Edits to a nanobody against UPF0102 protein E6G45_07550

The target is UPF0102 protein E6G45_07550, from Actinomycetota.

Target sequence: MSAKKKQPPGSPPSRASTRAIGSRAERRVLWHYRLRGYRILGANVWIGGYELDLVVRRGGTLVFCEVKAKGGRDRGDPLEMVSPEKQRRLRRAAEAWLAANLEHAGLDVRFDVLALREGRLERVPL

Starting nanobody, numbered, like the target, sequentially along the chain: QVQLQESGGGLVQAGGSLRLSCAASGRTSSIYPVGWFRQAPGKEREFVATVYLKLGITVYADFVKGRFTLSRDNAKNMVYLQMNSLKPEDTAVYYCGARLPGLPENSNGGYDYWGQGTQVTVSS

Co-folded model of the target and the binder:
């Protein structure tokens, strides 16, 4: 059904194959947040030269969540720490998202990195 | 428990510059955004810019991009809004606002504390 939605002009290039690999982990993280009362504001949002995996909100807290799993965008151990360069790109994408969604710019902001490994979700330190 | 005080407003000719300051005092020990809003007579309060002090994230409204710059002095608990290339339409009362984590959501864009405002007047 999402393939039937039209995107506005200027959309980023299509993502080749990484969506298929990460979809199971994204569903687990999506339910992780839904069970905790978060509303999903965006998924797989390409903005600011980077893809934001999930943007969720509960009350006054806005969360930008990166989802890691074996075989995802970052090859290797999903529990490996996020590099300083990737952290800078994540922050820039969050800035771009907030600039495009100003009604959320006064909320508390948190960055989560959640990794699915052997059926378990684990938080990766930033 | 947080008090905010704006300063630096005034009268300036079009094309000029002003530097607004927001001083925060009281219990300011948590991560929170500090934001600037403005309100012209007869108009609704309008978002200008926000900085997340410990995250290093800054967000600007489209109409001020390129002309205004946020900065901070953590030692003095100060947030600054440098306003350049001012236009008559920038005339407004400018307010700073802050949110503390853990407070209930509110309808004021998430901000819980507000200063009393500082007047900026840009003459043509």
């Amino acid at each position: 059904m999402s393939a039937k939605k039209k995107q506005p002009p200027g959309s980023p290039p299509s993502r080749a194959s990484t969506r298929a690999i990460g979809s199971r982990a994204e569903r687990r993280v999506l339910w992780h947040y839904r069970l905790r009362g978060y509303r999903i504001l965006g998924a797989n949002v390409w903005i600011g030269g980077y893809e934001l995996d999930l943007v969720v909100r509960r009350g006054g807290t806005l969360v930008f969540c990166e989802v890691k799993a074996k075989g995802g965008r970052d090859r290797g151990d999903p529990l490996e720490m996020v590099s300083p360069e990737k952290q800078r790109r994540l922050r820039r994408a969050a800035e771009a998202w907030l600039a495009a969604n100003l009604e959320h710019a006064g909320l508390d902001v948190r960055f989560d990195v959640l990794a699915l490994r052997e059926g378990r979700l684990e938080r990766v330190p930033l | 428990q947080v008090q905010l005080q704006e300063s630096g407003g005034g009268l300036v000719q079009a094309g000029g510059s002003l530097r607004l300051s927001c001083a925060a005092s009281g219990r300011t020990s948590s991560i929170y955004p500090v934001g600037w809003f403005r309100q012209a007579p007869g108009k609704e309060r309008e978002f200008v810019a926000t900085v997340y002090l410990k995250l290093g994230i800054t967000v600007y409204a489209d109409f001020v991009k390129g002309r205004f710059t946020l900065s901070r002095d953590n030692a003095k608990n100060m947030v600054y809004l440098q306003m350049n290339s001012l236009k008559p339409e920038d005339t407004a009362v400018y307010y700073c606002g802050a949110r503390l984590p853990g407070l209930p959501e509110n309808s004021n864009g998430g901000y819980d504390y507000w200063g009393q405002g500082t007047q900026v007047t840009v003459s043509s």

Every structure and every outcome below is an in silico prediction, the outcomes resting on a model's own scoring of the interface; none of it was measured.

The first step made the edit Ile57→Tyr in the starting design. In this binder, Ile57→Tyr was predicted to reduce binding sharply, so the starting design remained the best. Ile57 sits in CDR2, where it lay against the target's Glu95 and Phe111. With Tyr there, the model found no placement it could trust, so the new contacts are unknown. A likely reason is size: the tyrosine ring is bulkier than the isoleucine side chain and may not fit the same space.

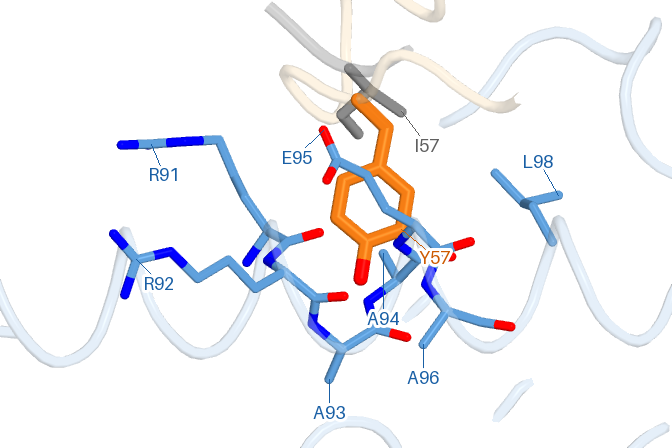
Ile57→Tyr, with the old side chain in gray, the new one in orange and target residues including Arg91, Glu95 and Leu98 in blue, the variant being laid onto the earlier design's pose. Only one of the repeated predictions is pictured each time, with dashes for its possible hydrogen bonds; the text counts only contacts that most of the models share.

The next step made the edit Gly102→Arg. The binder with Gly102→Arg should bind the target far less avidly than the best design so far, which was kept. Gly102, in CDR3, had only a light contact with the target's Asp108. Arginine could in principle pair with that acid, but the model gave no dependable pose. Perhaps the loop has no room for a long side chain in place of glycine's single hydrogen.

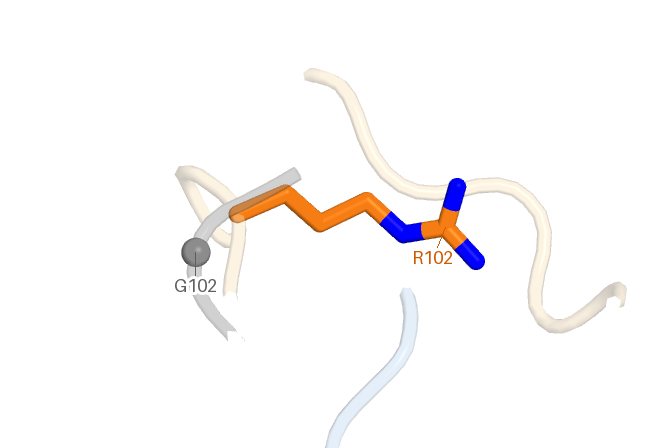
Gly102→Arg in CDR3, where no target residue is close enough to be drawn.

Two CDR3 edits then came together, Pro101→Lys + Glu105→Val. The double variant binds the target better, probably, and it became the best design so far. Residue 101 grazed the target's Asp108 both before and after. Glu105 had formed a salt bridge with the target's Arg57 and packed on Gly59; Val105 gave those up and packed on the target's Leu107 instead. Elsewhere, Ile57 gained packing on the target's Arg91, and the side chain of Tyr111 gained a hydrogen bond to the backbone of the target's Ala105, while Phe47 lost its packing on Ala105 and Arg99 its packing on Asp108. One greasy side chain meeting another may have repaid the lost salt bridge, but the two edits were not separated, so neither can be credited alone.

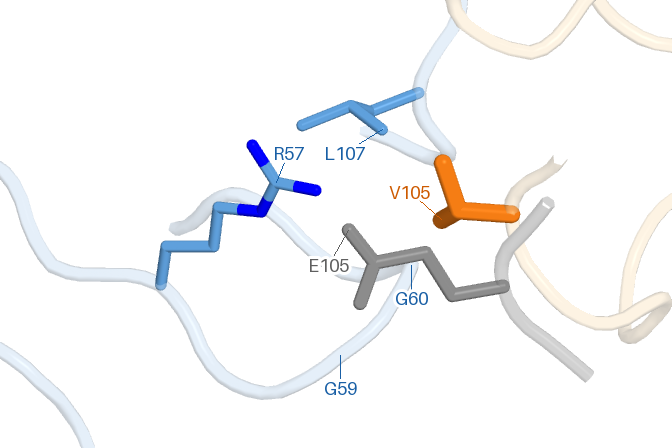
Glu105→Val, one of the two edits, beside the target's Arg57, Gly59, Gly60 and Leu107.

Tyr32→Lys, in CDR1, was tried on that design. The edit was likely a wash, and the best design so far stayed as it was. Tyr32 packed on the target's Asp108, and its side chain made a hydrogen bond to the backbone of the target's Val109. Lys32 kept the packing and lost the bond. That the predicted binding held suggests the bond was worth little here.

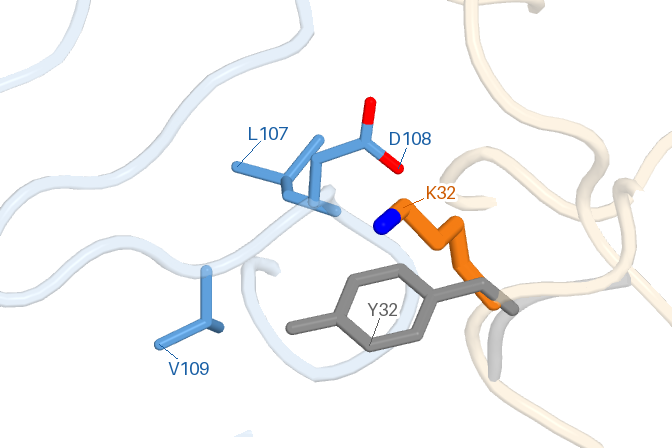
Tyr32→Lys in CDR1, near the target's Leu107, Asp108 and Val109.

The next step stayed in CDR1 with Pro33→Gly. Due to this edit, the interaction was, by prediction, severely undermined, and the edit was dropped. Pro33 packed on the target's Gly106. Glycine has no side chain to offer in its place, and it makes a more flexible backbone; either could explain why the model no longer held a confident arrangement.

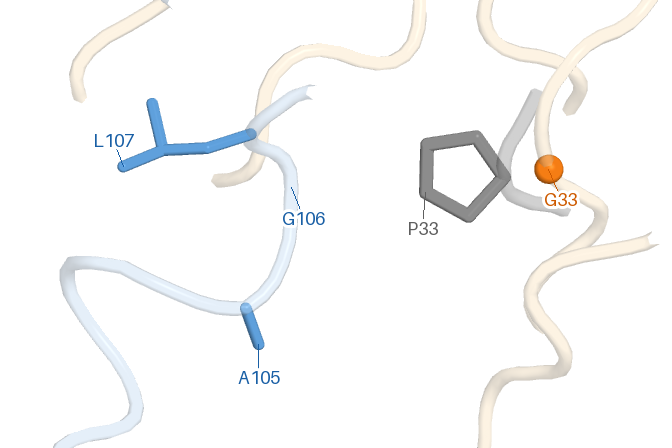
Pro33→Gly, near the target's Ala105, Gly106 and Leu107.

Gly56→Trp brought the largest side chain into CDR2. In this binder, the edit was predicted to reduce binding, and the best design so far was kept. Gly56 had touched the target's Arg91 and Glu95 only lightly, and Trp56 did no more than that. The added bulk evidently found no new surface to cover, though the contacts do not show why binding should drop.

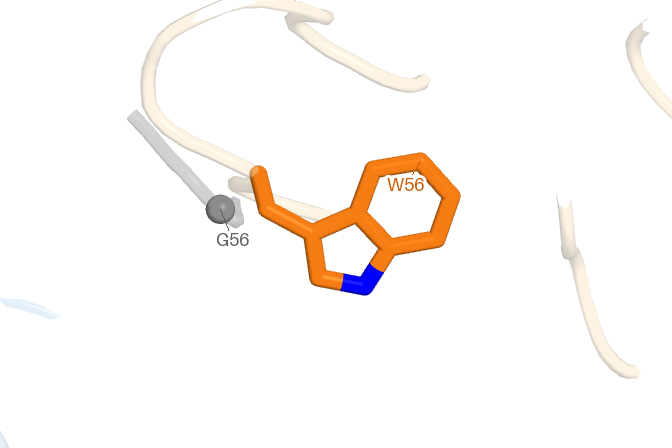
Gly56→Trp in CDR2, where no target residue is close enough to be drawn.

Position 57 came up again with Ile57→Leu. The binder with this edit should bind the target more avidly than the best design so far, and it took that place. Ile57 by now packed on the target's Arg91, Glu95 and Phe111, and Leu57 packed on the same three. The list of contacts therefore does not explain the gain; leucine is as greasy as isoleucine and of the same size but branches differently, so a slightly better fit is plausible.

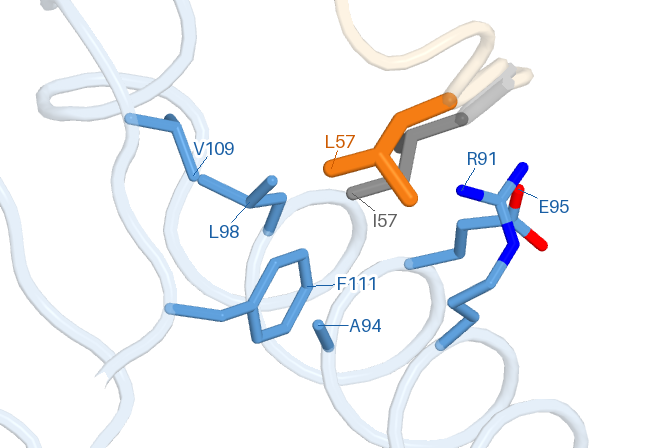
Ile57→Leu, among the target's Arg91, Glu95, Leu98 and Phe111.

The following step paired two CDR2 edits, Leu57→Thr + Val59→Ala. The double variant binds the target much worse, probably, and neither edit was carried forward. Leu57 had its three contacts as before, and Val59 packed on the target's Leu98 and Ala99. Both replacements are smaller, and threonine is also more polar, so lost greasy contact is the natural suspect. With the pose unreliable and the edits made together, the blame cannot be divided.

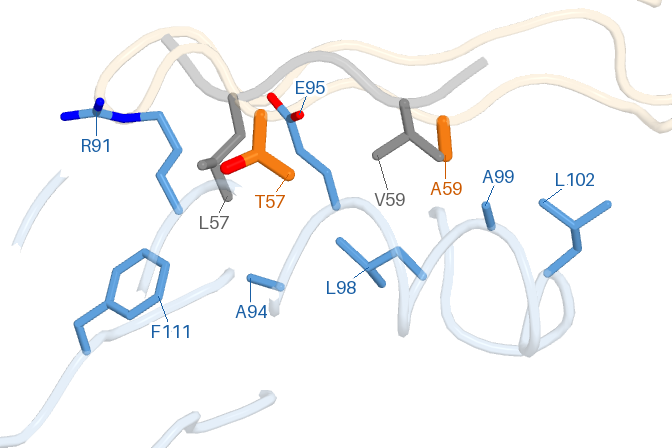
Leu57→Thr and Val59→Ala, near the target's Arg91, Glu95, Leu98, Ala99 and Phe111.

Tyr52→Asn, also in CDR2, was next. The edit was likely a serious setback, and Tyr52 stayed. Tyr52 packed on the target's Leu98 and Val109, and its side chain made a hydrogen bond to the backbone of Ala105. Asparagine can still form hydrogen bonds but has no ring to lay on greasy neighbors, which may be why no trustworthy pose emerged.

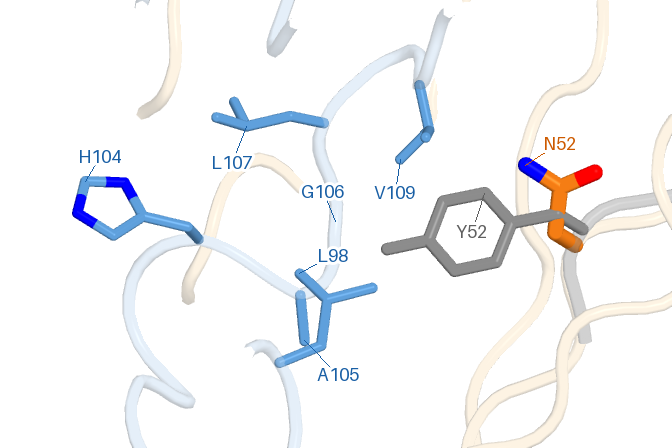
Tyr52→Asn, near the target's Leu98, Ala105, Leu107 and Val109.

Tyr32→Lys was then repeated, this time with Leu57 in place. Due to the edit, the interaction was again essentially undisturbed, by prediction, and the best design so far did not change. Lys32 once more kept its packing on the target's Asp108 and lost the bond to the backbone of Val109. Two other contacts also went: the packing of the binder's Lys101 on Asp108, and a backbone-to-backbone hydrogen bond between the binder's Gly109 and the target's Gly106. None of these losses seemed to cost much.

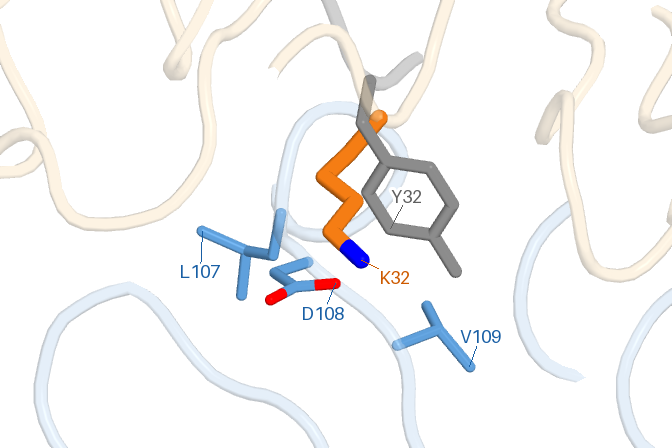
Tyr32→Lys in the design carrying Leu57, near the target's Leu107, Asp108 and Val109.

Tyr111→Lys moved the work to the end of CDR3. In this binder, the edit was predicted to reduce binding drastically, and it was not kept. The Tyr111 side chain made a hydrogen bond to the backbone of the target's Ala105 and packed on Gly106. Lysine replaces a flat ring with a flexible, charged chain, a poor substitute for that packing, and the model lost its confident pose.

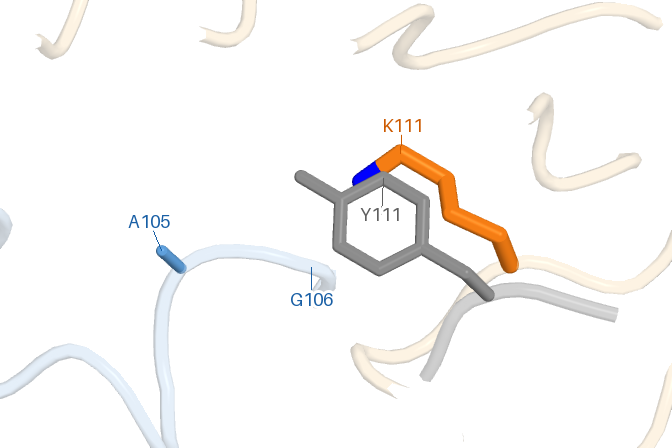
Tyr111→Lys, beside the target's Ala105 and Gly106.

Tyr32→Glu put an acid at the CDR1 position already tried with lysine. The binder with Tyr32→Glu should bind the target more avidly than the best design so far, and it replaced it. Glu32 only grazed the target's Asp108 and lost the bond to the backbone of Val109. Meanwhile the side chain of Tyr52 gained a second hydrogen bond, to the backbone of the target's Leu107, though it gave up its packing on Leu98. That new bond may account for some of the gain. Direct contact by Glu32 does not, since two acids would not be expected to attract.

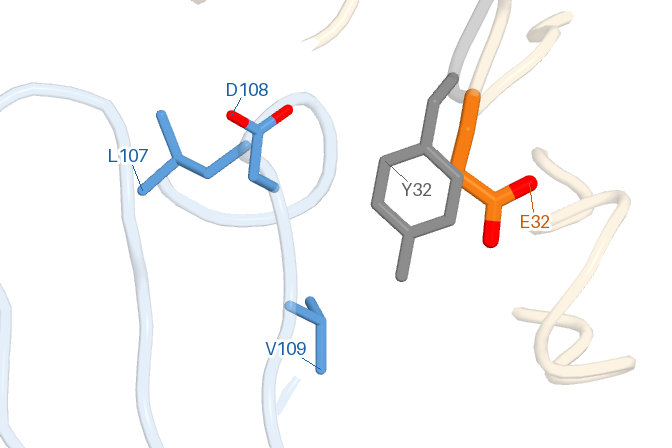
Tyr32→Glu in CDR1, near the target's Leu107, Asp108 and Val109.

Next came Tyr111→Trp. The variant binds the target about equally, probably, so the best design so far stood. Trp111 lost the hydrogen bond to the backbone of the target's Ala105 but still packed on Gly106. Keeping a broad aromatic ring there seems to have made up for the missing bond.

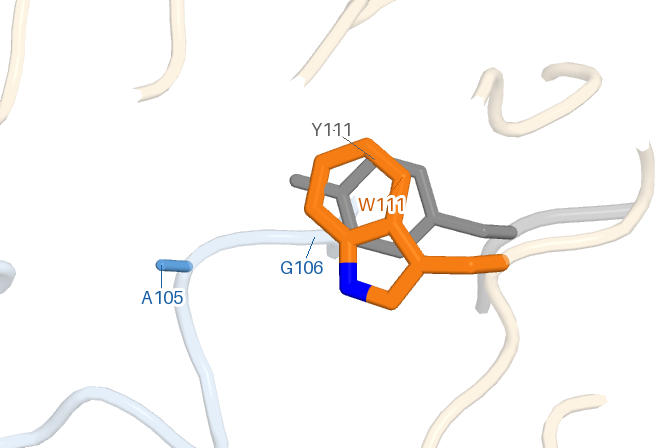
Tyr111→Trp, beside the target's Ala105 and Gly106.

Tyr52→Thr returned to CDR2. The edit was likely a severe setback, and it was discarded. Tyr52 now bonded through its side chain to the backbones of the target's Ala105 and Leu107 and packed on Val109. Threonine keeps a hydroxyl but is far smaller and has no ring, so it probably cannot span the same ground. No reliable pose came out.

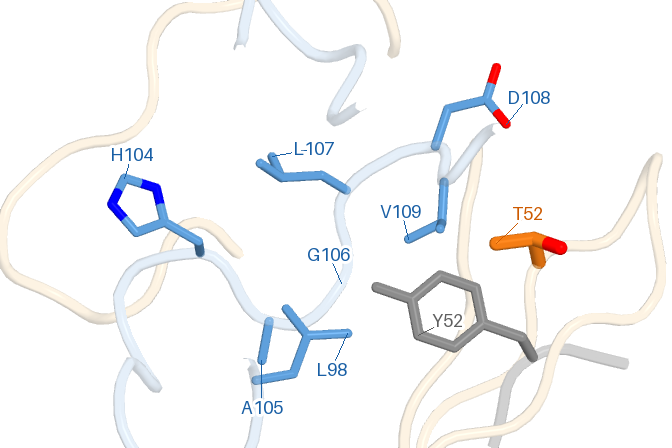
Tyr52→Thr, near the target's Ala105, Leu107, Asp108 and Val109.

Tyr111→Ile followed. Due to this edit, the interaction was, by prediction, undermined, and Tyr111 was retained. Ile111 made no hydrogen bond to the backbone of the target's Ala105 and merely brushed Gly106. The binder's Arg99 gained packing on the target's Asp108, which apparently did not compensate. Greasiness without a flat ring looks insufficient here.

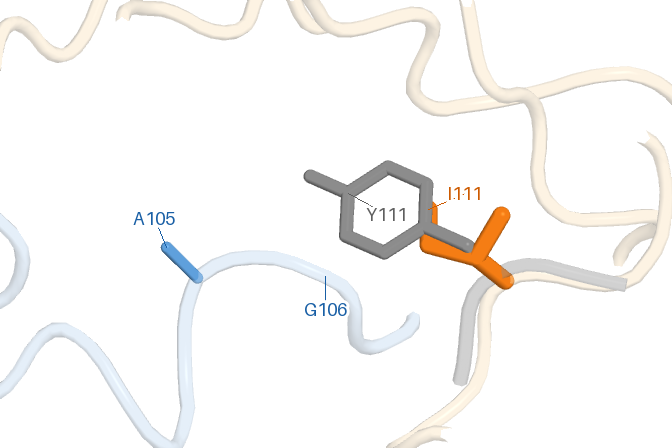
Tyr111→Ile, beside the target's Ala105 and Gly106.

Arg99→Lys, in CDR3, kept the positive charge and changed the group that carries it. In this binder, the edit was predicted to reduce binding, and the best design so far was unchanged. Lys99 held the salt bridge with the target's Asp108 but lost the packing on Leu107. Around it, Val105 gained packing on the target's Gly60, while Lys101 lost its packing on Asp108 and Tyr111 its bond to the backbone of Ala105. Charge alone, it seems, does not replace arginine's broader head group.

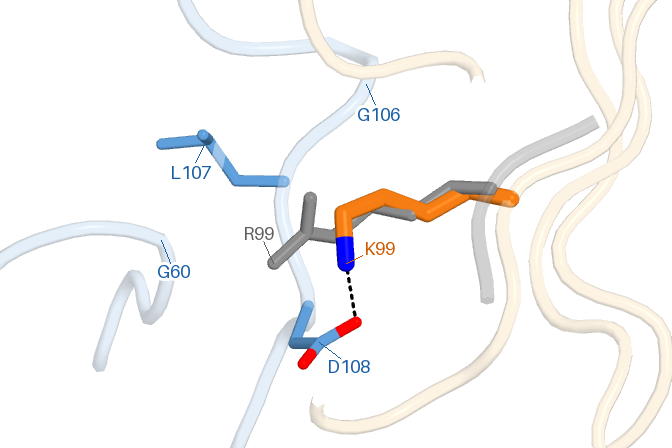
Arg99→Lys, near the target's Gly60, Gly106, Leu107 and Asp108.

Tyr52→Leu gave CDR2 a greasy side chain without a hydroxyl. The binder with this edit should bind the target far less avidly than the best design so far, and it was rejected. Leucine could not make the side-chain bonds to the backbones of the target's Ala105 and Leu107, and it lacks the ring that packed on Val109. Again the model offered no pose worth trusting.

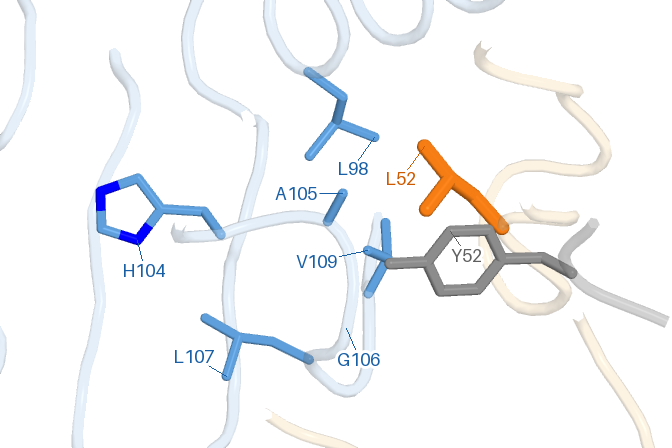
Tyr52→Leu, laid onto the earlier design's pose, near the target's Leu98, Ala105, Leu107 and Val109.

The best design overall is therefore the one carrying Glu32, Leu57, Lys101 and Val105, predicted to bind far better than the starting nanobody.

Final nanobody sequence: QVQLQESGGGLVQAGGSLRLSCAASGRTSSIEPVGWFRQAPGKEREFVATVYLKLGLTVYADFVKGRFTLSRDNAKNMVYLQMNSLKPEDTAVYYCGARLKGLPVNSNGGYDYWGQGTQVTVSS

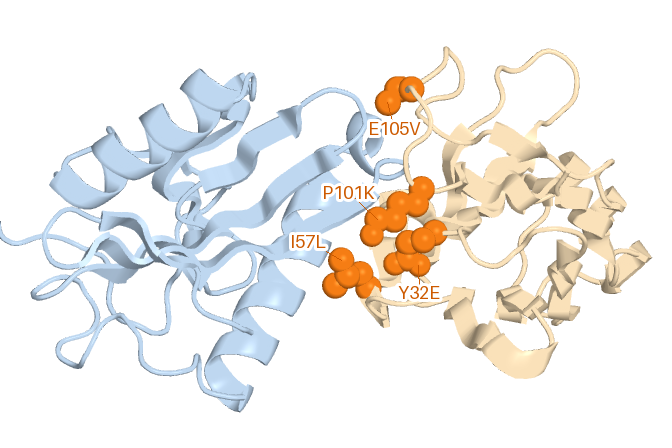
The whole final complex, with the target in pale blue, the binder in pale orange and the side chains that differ from the start as orange spheres.

What this target wants, as far as the predictions favor anything, is a greasy and aromatic surface with a few well-placed polar contacts. Position 52 is the most demanding: keep tyrosine, whose ring packs on the target's Val109 while its side chain bonds to the backbones of Ala105 and Leu107. Asparagine, threonine and leucine each lack part of that combination, and all fared very badly. Position 111 wants a flat aromatic ring against the target's Gly106; tryptophan matched tyrosine, isoleucine was worse and lysine much worse. Position 57 favors leucine, then isoleucine, against the target's Arg91, Glu95 and Phe111, and tyrosine should be avoided. Small replacements at 57 and 59 together were very damaging, so it is prudent to keep both greasy, though their separate shares are unknown. Keep Pro33, and keep Arg99, which joins a salt bridge to the target's Asp108 with packing on Leu107. Leave Gly56 and Gly102 small. Position 32 is more tolerant: lysine changed little and glutamate helped, for reasons the contacts only partly show. Lys101 and Val105 are favored as a pair, with Val105 resting on the target's Leu107, but which of them matters more remains open.